# Designing a minibinder for anaerobic ribonucleoside-triphosphate reductase-activating protein

The binder covers a surface of this activating protein made mostly of loops, where aromatic and aliphatic side chains lie among charged ones. Every structure here is computed, and every verdict on binding is drawn from those models without any measurement.

Target sequence: MSKTHRPKRRPLNPAPGEWKAEDWSRGKIADYKPFNFVDGEGVRCSIYVSGCLFACPGCYNKAIQNFNYGVPYTDELEEQILMDLGESYCQGLTLLGGEPMLNTPILLPLVQKMRQRYGDTKDVWMWSGYTFEELLQETPDKLELLKLSDVLVDGRYEQDKRDLTLRFRGSSNQRIIDIQQSLKENKVVLWNDGRNE

Starting binder: MDERYFFEYAERIAEDKEALKELLEQIKKELAEFPPEEAEEALELIEEIENSTDLEEIIRLLAQLLVDFQRLQIKRRRRRRR

Predicted structure:
């Protein structure tokens, strides 16, 4: 299953629905950071799930591509994350790591519980190698996770477009998308950080 | 850059004495993981905030602290990604 071959010049491109999270997820996380400022707006609780199939050239964390890397996601950890989200200074939850959309078995219940406990007072940021357009054609679990989230940083990392000066993005092809407004308008609406363009 | 977000956030937190205390304690914990020379200015800002009773001063200092701390985290992340 794991791919160890010569570097590719571009990421793998799945057909719609080809990669089903229930087939790939092993419920492992690479890290959890209860206090983080660099993975979204404000103070974040950031969870880094393990596993990714895109095989982006120049990926800076090859270990995290392995679905068995890291530690098990437990009910104890889940409750810790939910409690940490309740801190008055915490703005929200950030989903990162390998590919969050290939770990919906753990992330979708987490976000659902967060919404049950805190409503819309906490936001959700997510990084995904899938584009917004691709996610609209994906399996119901991925679409539901998208619909519960607020900001999507989408797109495969592209090494030839690397730009270390970008906020939140590794390469210039990636977008920062206001999910809820994009769903409402049925077109991509970029996240507004208080500047026009 | 993102100073508006930190000013708005700082205003919200500074008005809640317990939230401010919790935030500053957490930042101090995080700063312990940085080289002392990088953390020094942020720790001085924390001390100034803790010693102030002027809400407007606290907001300004907290916003500066959050900008500085974000910069430290970005710098550390870039070192790890190399």
């Amino acid at each position: 299953m794991s791919k160890t071959h010569r570097p590719k010049r571009r990421p793998l491109n799945p057909a719609p629905g080809e990669w089903k999270a229930e087939d790939w997820s092993r419920g492992k996380i690479a890290d959890y950071k209860p206090f983080n400022f660099v993975d979204g707006e404000g103070v974040r609780c950031s969870i880094y799930v393990s596993g990714c199939l895109f095989a982006c050239p120049g990926c800076y964390n090859k270990a995290i591509q392995n679905f068995n890397y890291g530690v098990p996601y437990t009910d104890e950890l889940e409750e810790q994350i939910l409690m940490d989200l309740g801190e008055s200074y915490c703005q929200g939850l950030t989903l990162l790591g390998g590919e969050p959309m290939l770990n919906t078995p753990i992330l979708l219940p987490l976000v659902q519980k967060m919404r049950q406990r805190y409503g819309d007072t906490k936001d959700v940021w997510m990084w995904s190698g899938y584009t917004f357009e691709e996610l609209l054609q994906e399996t119901p679990d991925k679409l539901e996770l998208l619909k519960l989230s607020d900001v999507l940083v989408d797109g495969r990392y592209e090494q030839d477009k690397r730009d270390l000066t970008l906020r939140f993005r590794g390469s210039s092809n990636q977008r920062i998308i206001d999910i809820q407004q994009s769903l409402k308008e049925n077109k991509v609406v970029l996240w507004n950080d208080g500047r026009n363009e | 850059m993102d100073e508006r977000y930190f000013f708005e956030y700082a205003e919200r937190i500074a008005e809640d004495k317990e939230a401010l205390k919790e935030l500053l304690e957490q930042i101090k914990k995080e700063l312990a993981e940085f080289p002392p020379e990088e953390a020094e200015e942020a720790l001085e800002l924390i001390e100034e905030i803790e010693n102030s009773t002027d809400l407007e001063e606290i907001i300004r200092l907290l916003a500066q602290l959050l900008v500085d701390f974000q910069r430290l985290q970005i710098k550390r992340r870039r070192r790890r990604r190399r």

The 82-residue binder faces the target mainly with helices 1, 2 and 4. Each design swaps residues in the incumbent, the best binder so far, and its swaps are kept only if it takes over that role.

## Design 1: L66R/Q73R/I74V

Q: On binder helix 4, Leu66 rests on the target's Phe37, Gln73 hydrogen-bonds to that residue's backbone, and Gln73 and Ile74 touch target Val38. Is L66R/Q73R/I74V bad news for predicted binding?

A: No, predicted binding rises, and this becomes the incumbent. Arg66 both lies against target Phe37 and bonds to its backbone, Arg73 bonds to the backbone of target Phe35, and Val74 makes no lasting contact. The new bonds may outweigh those lost, including binder Arg77's salt bridge to target Asp39, but no swap can be credited alone.

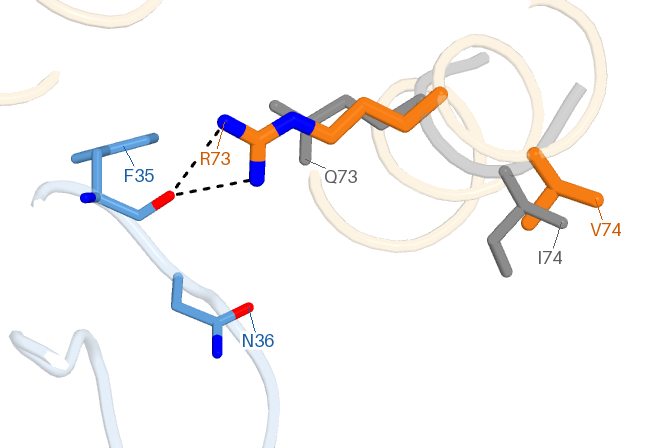
Q73R/I74V near target Phe35 and Asn36, with old side chains gray, new ones orange and target residues blue. Here and below, any dashes link polar atoms that lie close in one sampled model; a bond that most other predictions lack is treated as absent in the text.

## Design 2: Y5R

Q: Tyr5, on binder helix 1, leans on the target's Arg167 and Trp191. Would Y5R hurt how the modelled binder sticks?

A: Yes, it is predicted to hurt. Arg5 touches target Glu41 and Trp191 but leaves Arg167, which pairs with binder Asp2. A positive charge probably fits poorly near that target arginine.

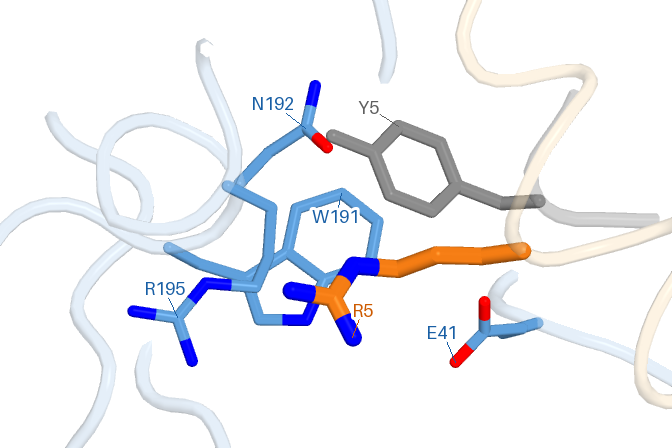
Y5R with target Glu41, Trp191 and Arg195.

## Design 3: A19V

Q: Ala19, on binder helix 2, touches the target's Ser88. Would A19V disrupt predicted binding?

A: No, it enhances computed binding and joins the incumbent. Val19 keeps that contact and also reaches target Tyr89, so its extra methyl groups likely fill space beside the ring.

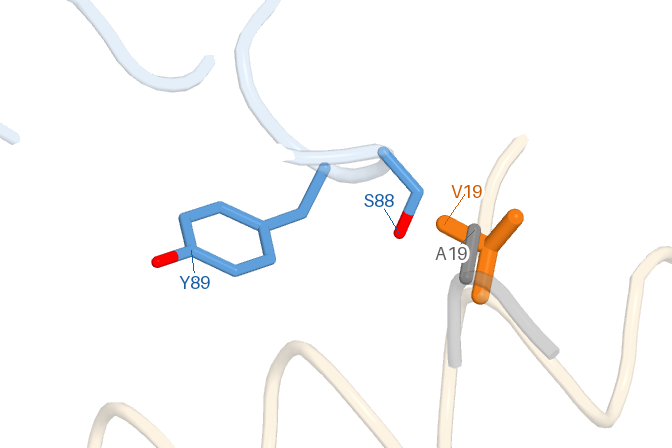
A19V with target Ser88 and Tyr89.

## Design 4: L23N

Q: Leu23, on binder helix 2, nestles against the target's Phe35 and Tyr89. Claim: L23N and the incumbent are predicted to bind about equally. True or false?

A: False; the variant is predicted to bind far worse, with no reliable placement on the target. A polar amide is presumably a poor substitute for leucine against these rings.

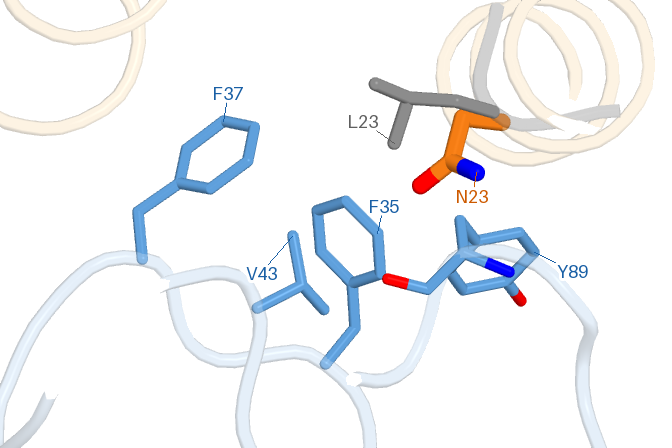
L23N with target Phe35, Phe37, Val43 and Tyr89.

## Design 5: Y5F/Y9F/V19K

Q: Binder Tyr5 now hydrogen-bonds to target Arg167 and touches Phe168 and Trp191. Binder Tyr9 covers target Gly42 and Val43 and bonds to the Tyr89 backbone, while binder Val19 meets target Ser88 and Tyr89. Is Y5F/Y9F/V19K bad news in the model?

A: Yes, predicted binding suffers, and the binder sits differently. Phe5 has no stable contact, Phe9 touches target Phe35, Val43 and Tyr89, and Lys19 forms salt bridges with target Asp84 and Glu87. Those bridges may not repay the loss of the tyrosine hydroxyls and the valine's packing.

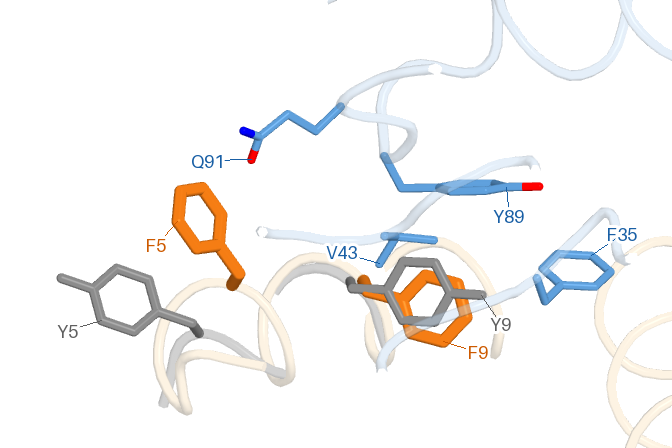
Y5F/Y9F with target Phe35, Val43, Tyr89 and Gln91.

## Design 6: R4S/Y9K/Q26K

Q: Binder Arg4 lies near the target's like-charged Arg167 and Arg195. Binder Tyr9 bonds to the backbone of target Tyr89, and Gln26 on helix 2 bonds to that tyrosine and touches target Phe35. Would R4S/Y9K/Q26K hurt the predicted grip?

A: Yes, it is predicted to hurt badly, leaving the pose uncertain. Any relief from repulsion is probably outweighed by changing both hydrogen-bonding residues.

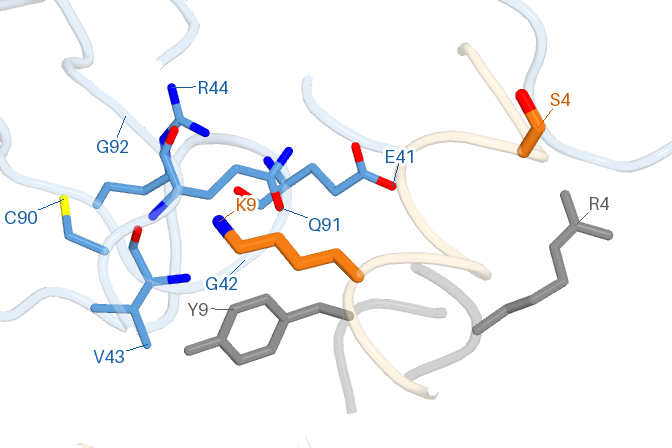
R4S/Y9K with target Glu41, Gly42, Val43 and Gln91.

## Design 7: E22D

Q: Glu22, on binder helix 2, hydrogen-bonds to the target's Ser88. Would E22D disrupt modelled binding?

A: Yes, predicted binding is severely disrupted, and no dependable pose emerges. Aspartate keeps the charge but is one carbon shorter, so it may fail to reach the serine. It also favors helices less.

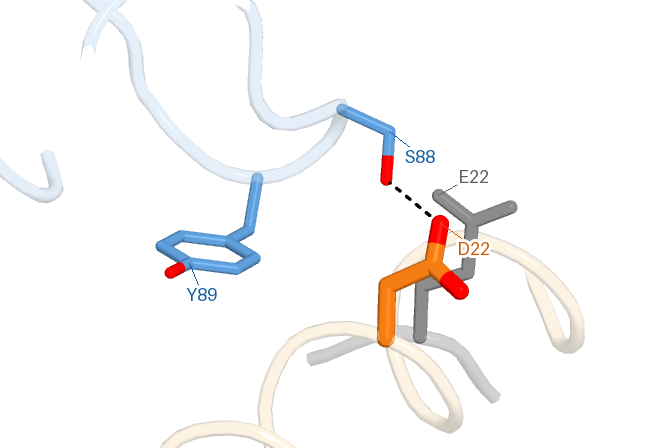
E22D with target Ser88 and Tyr89.

## Design 8: Y9H/L23N/I27P

Q: Binder Tyr9 covers target Gly42 and Val43, binder Leu23 meets target Phe35 and Tyr89, and binder Ile27 meets target Phe35 and Phe37. Claim: Y9H/L23N/I27P and the incumbent have similar predicted binding. True or false?

A: False; modelled binding is far worse, without a trustworthy pose. L23N did this alone, and proline may also distort helix 2, so little can be learned about His9.

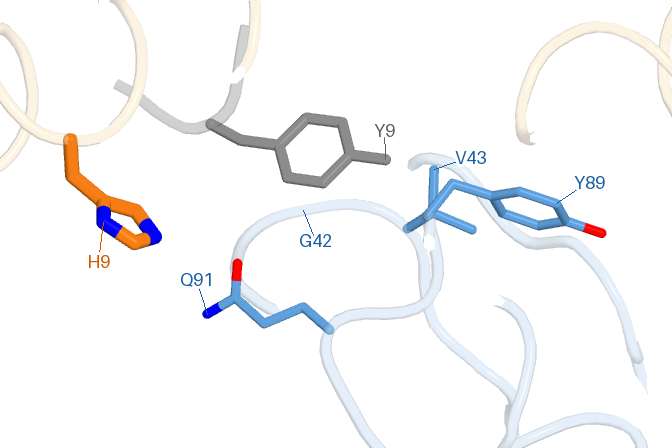
Y9H with target Gly42, Val43, Tyr89 and Gln91.

## Design 9: Y5R/R12F/F69K

Q: Binder Tyr5 bonds to target Arg167, binder Arg12 bonds to target Gln91, and Phe69 on helix 4 presses on target Phe35 and Phe37. Is Y5R/R12F/F69K bad news for computed binding?

A: Yes, predicted binding suffers greatly, and the binder finds no clear position. Y5R alone cost less, which suggests added harm from losing Arg12's bond, Phe69's ring or both.

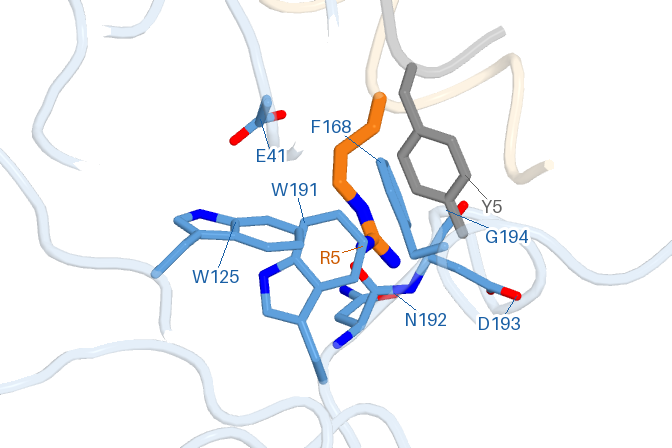
Y5R with target Glu41, Phe168, Trp191 and Asp193.

## Design 10: E30Y

Q: Glu30, on binder helix 2, lies against the target's Phe35. Would E30Y hurt how the modelled binder sticks?

A: Yes, it is predicted to hurt a great deal, and the pose becomes unreliable. Tyrosine might crowd this spot, but the contacts do not explain the result.

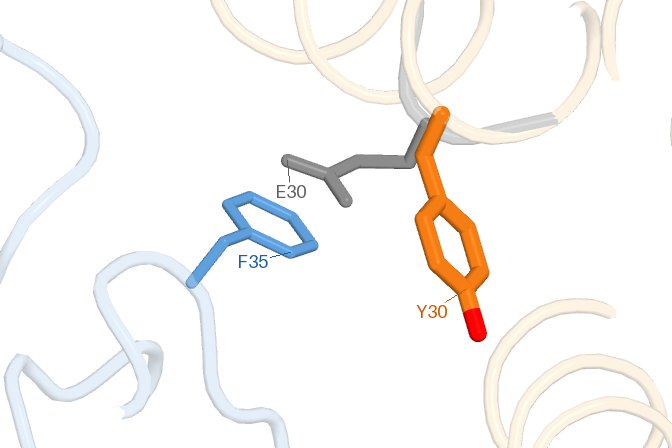
E30Y with target Phe35.

## Design 11: Y5M/Y9F/R66Y

Q: Binder Tyr5 bonds to target Arg167, while binder Tyr9 and Arg66 bond to the backbones of target Tyr89 and Phe37, respectively. Would Y5M/Y9F/R66Y disrupt predicted binding?

A: Yes, computed binding is badly disrupted, with no convincing placement. Each swap removes a hydrogen-bonding group used at the interface, a plausible shared cause.

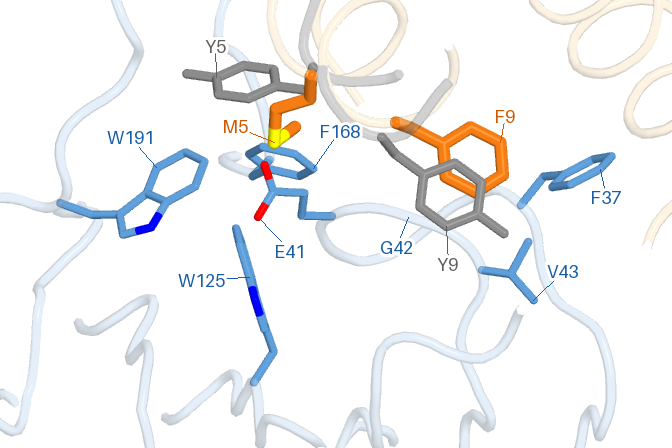
Y5M/Y9F with target Phe37, Val43, Phe168 and Trp191.

## Design 12: Y5D

Q: Binder Tyr5 bonds to target Arg167 and rests against it, Phe168 and Trp191. Claim: Y5D and the incumbent are expected to bind about equally. True or false?

A: False; the variant is predicted to bind better and becomes the incumbent. Asp5 forms salt bridges with target Arg167 and Arg195, and binder Arg4 gains a backbone hydrogen bond to Arg195. Charge pairing apparently outweighs both the lost ring and the nearness of target Asp193, which fits arginine's poorer showing here.

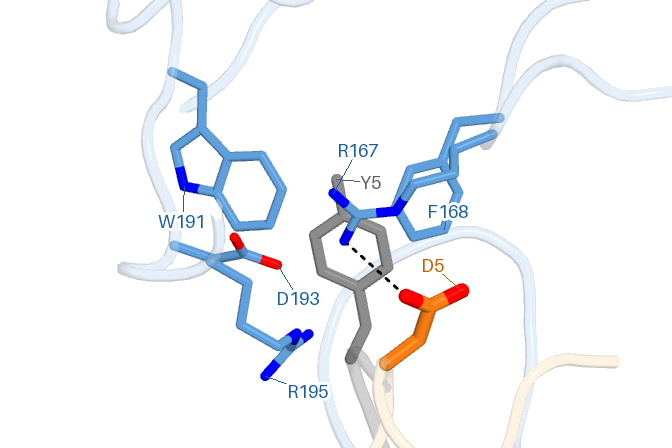
Y5D with target Arg167, Trp191, Asp193 and Arg195.

## Design 13: F7Y/I27M/E30R

Q: Binder Phe7 has no regular target contact, Ile27 touches the target's Phe35 and Phe37, and Glu30 touches the same Phe35. Is F7Y/I27M/E30R bad news for predicted binding?

A: Yes, it drops sharply in the model, and no pose is dependable. Disturbed packing around target Phe35 is a possible cause, though the swaps cannot be separated.

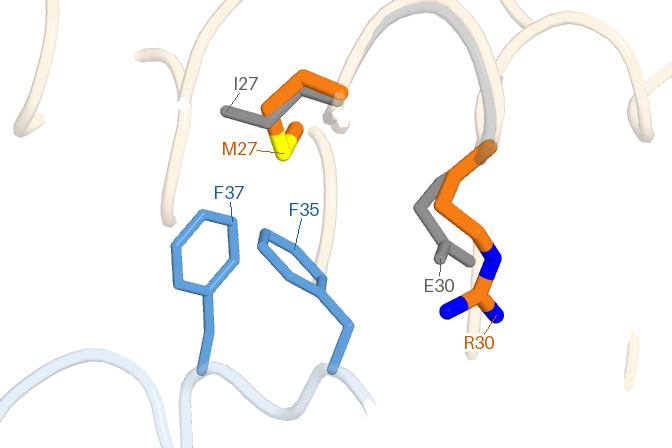
I27M/E30R with target Phe35 and Phe37.

## Design 14: M1L/Y9F/E22R

Q: Binder Met1, in the opening loop, grazes target Val38. Binder Tyr9 bonds to the backbone of target Tyr89, and binder Glu22 bonds to target Ser88 near the like-charged Glu87. Would M1L/Y9F/E22R hurt the modelled hold?

A: Yes, it is predicted to hurt severely, and the pose shifts. Leu1 meets target Phe37, Gly42 and Val43, Phe9 lies among the target's aromatic rings, and Arg22 pairs with target Asp84. The bonds from Tyr9 and Glu22 are gone, and they may have helped fix the earlier orientation.

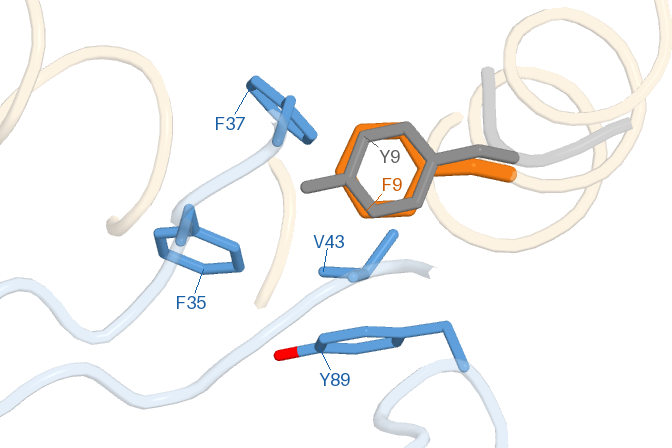
Y9F with target Phe35, Phe37, Val43 and Tyr89.

## Design 15: Y9K

Q: Binder Tyr9 sits against target Gly42, Val43 and Gln91 and bonds to the Tyr89 backbone. Would Y9K alone disrupt predicted binding?

A: Yes, modelled binding is heavily disrupted, and the placement is uncertain. A flexible, charged chain probably cannot replace a flat ring that also positions a hydroxyl.

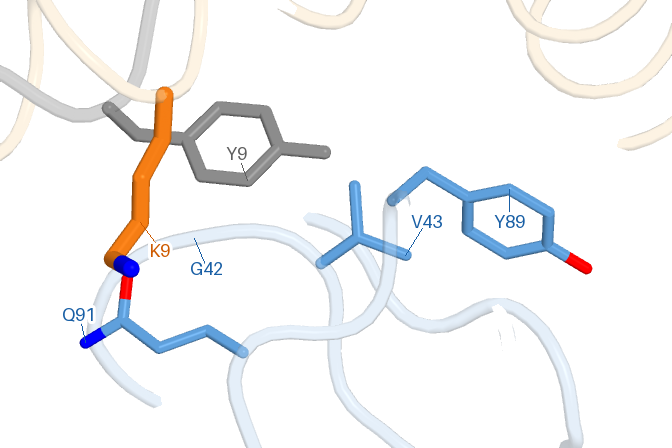
Y9K with target Gly42, Val43, Tyr89 and Gln91.

## Design 16: R66L

Q: Binder Arg66 lies on target Phe37 and bonds to its backbone. Claim: R66L, which restores the starting residue, matches the incumbent in predicted binding. True or false?

A: False; computed binding is far worse. Leu66 still touches target Phe37 but cannot make the bond. Binder Gln26 also loses its bond to target Tyr89, and binder Ile27 its contact with Phe37, suggesting that Arg66 steadies the wider interface.

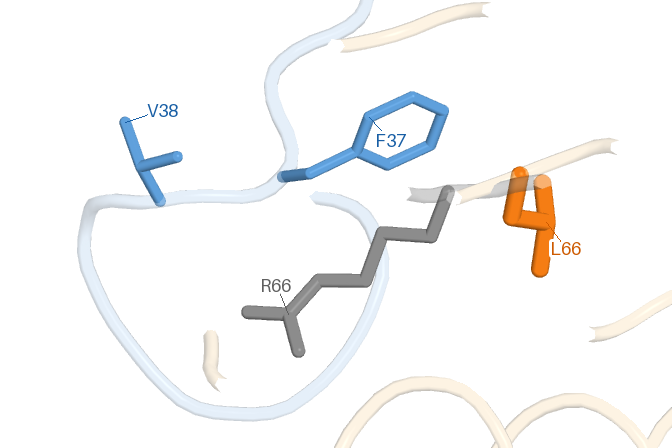
R66L with target Phe37 and Val38.

## Design 17: E8P

Q: Glu8, on binder helix 1, sits near the target's like-charged Glu41. Is E8P bad news for modelled binding?

A: Yes, predicted binding falls steeply, with no credible pose. Proline removes the charge but lacks a backbone NH, and probably bends the helix beside binder Tyr9.

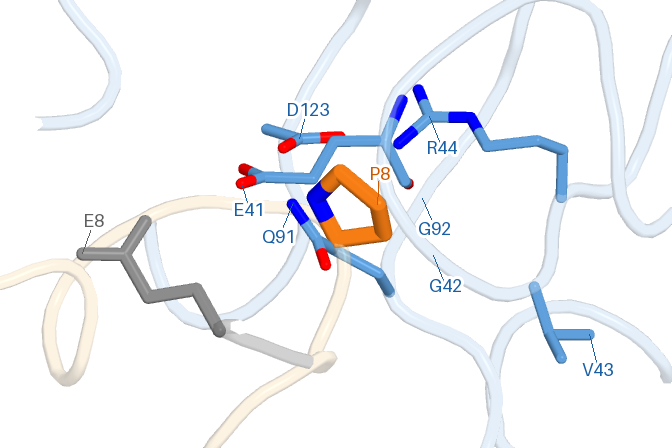
E8P with target Glu41, Gly42, Val43 and Arg44.

## Design 18: Q26A

Q: Binder Gln26 touches target Phe35 and Tyr89 and hydrogen-bonds to the latter. Would Q26A hurt how the binder is expected to stick?

A: Yes, it is predicted to hurt. Ala26 still touches both rings, but the bond disappears, as do the bonds from binder Arg4 and Asp5 to target Arg195. The glutamine's amide likely helps seat the binder.

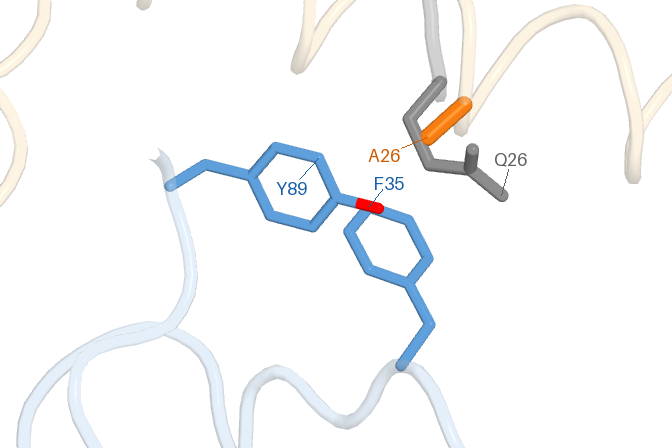
Q26A with target Phe35 and Tyr89.

## What this target wants

The best design carries Y5D/A19V/L66R/Q73R/I74V. It is predicted to bind far better than the start, with a confidently modelled interface.

Final binder: MDERDFFEYAERIAEDKEVLKELLEQIKKELAEFPPEEAEEALELIEEIENSTDLEEIIRLLAQLRVDFQRLRVKRRRRRRR

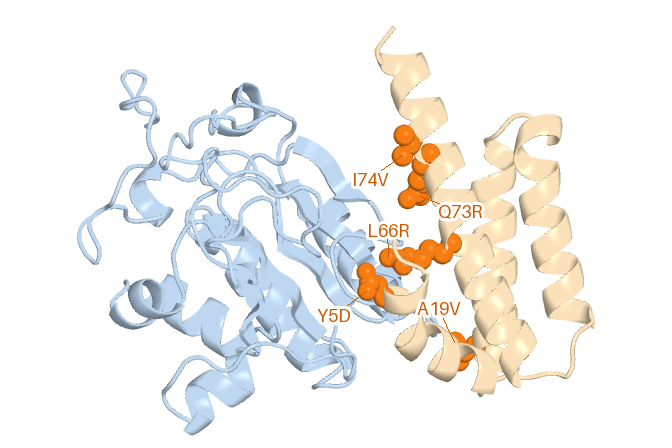
The whole final complex, with the target pale blue, the binder pale orange and side chains that differ from the start as orange spheres.

The predictions favor a nonpolar cover for the target's Phe35, Phe37 and Tyr89, supplied by binder Val19, Leu23, Ile27 and Phe69. Only the first two were tested singly.

Around that cover, they favor polar groups with the right reach. On the binder, that means tyrosine at 9 for the target's Tyr89 backbone, glutamate at 22 for Ser88, glutamine at 26 for Tyr89, and arginine at 66 for the Phe37 backbone. Binder Arg73 bonds to the target's Phe35 backbone, though its own contribution was never isolated. At binder position 5, they favor aspartate facing target Arg167 and Arg195.

They argue against arginine at binder position 5, lysine at 9, asparagine at 23, tyrosine at 30 and proline within the contact helices. They also warn against trimming away a side chain's hydrogen bond, even when its packing survives.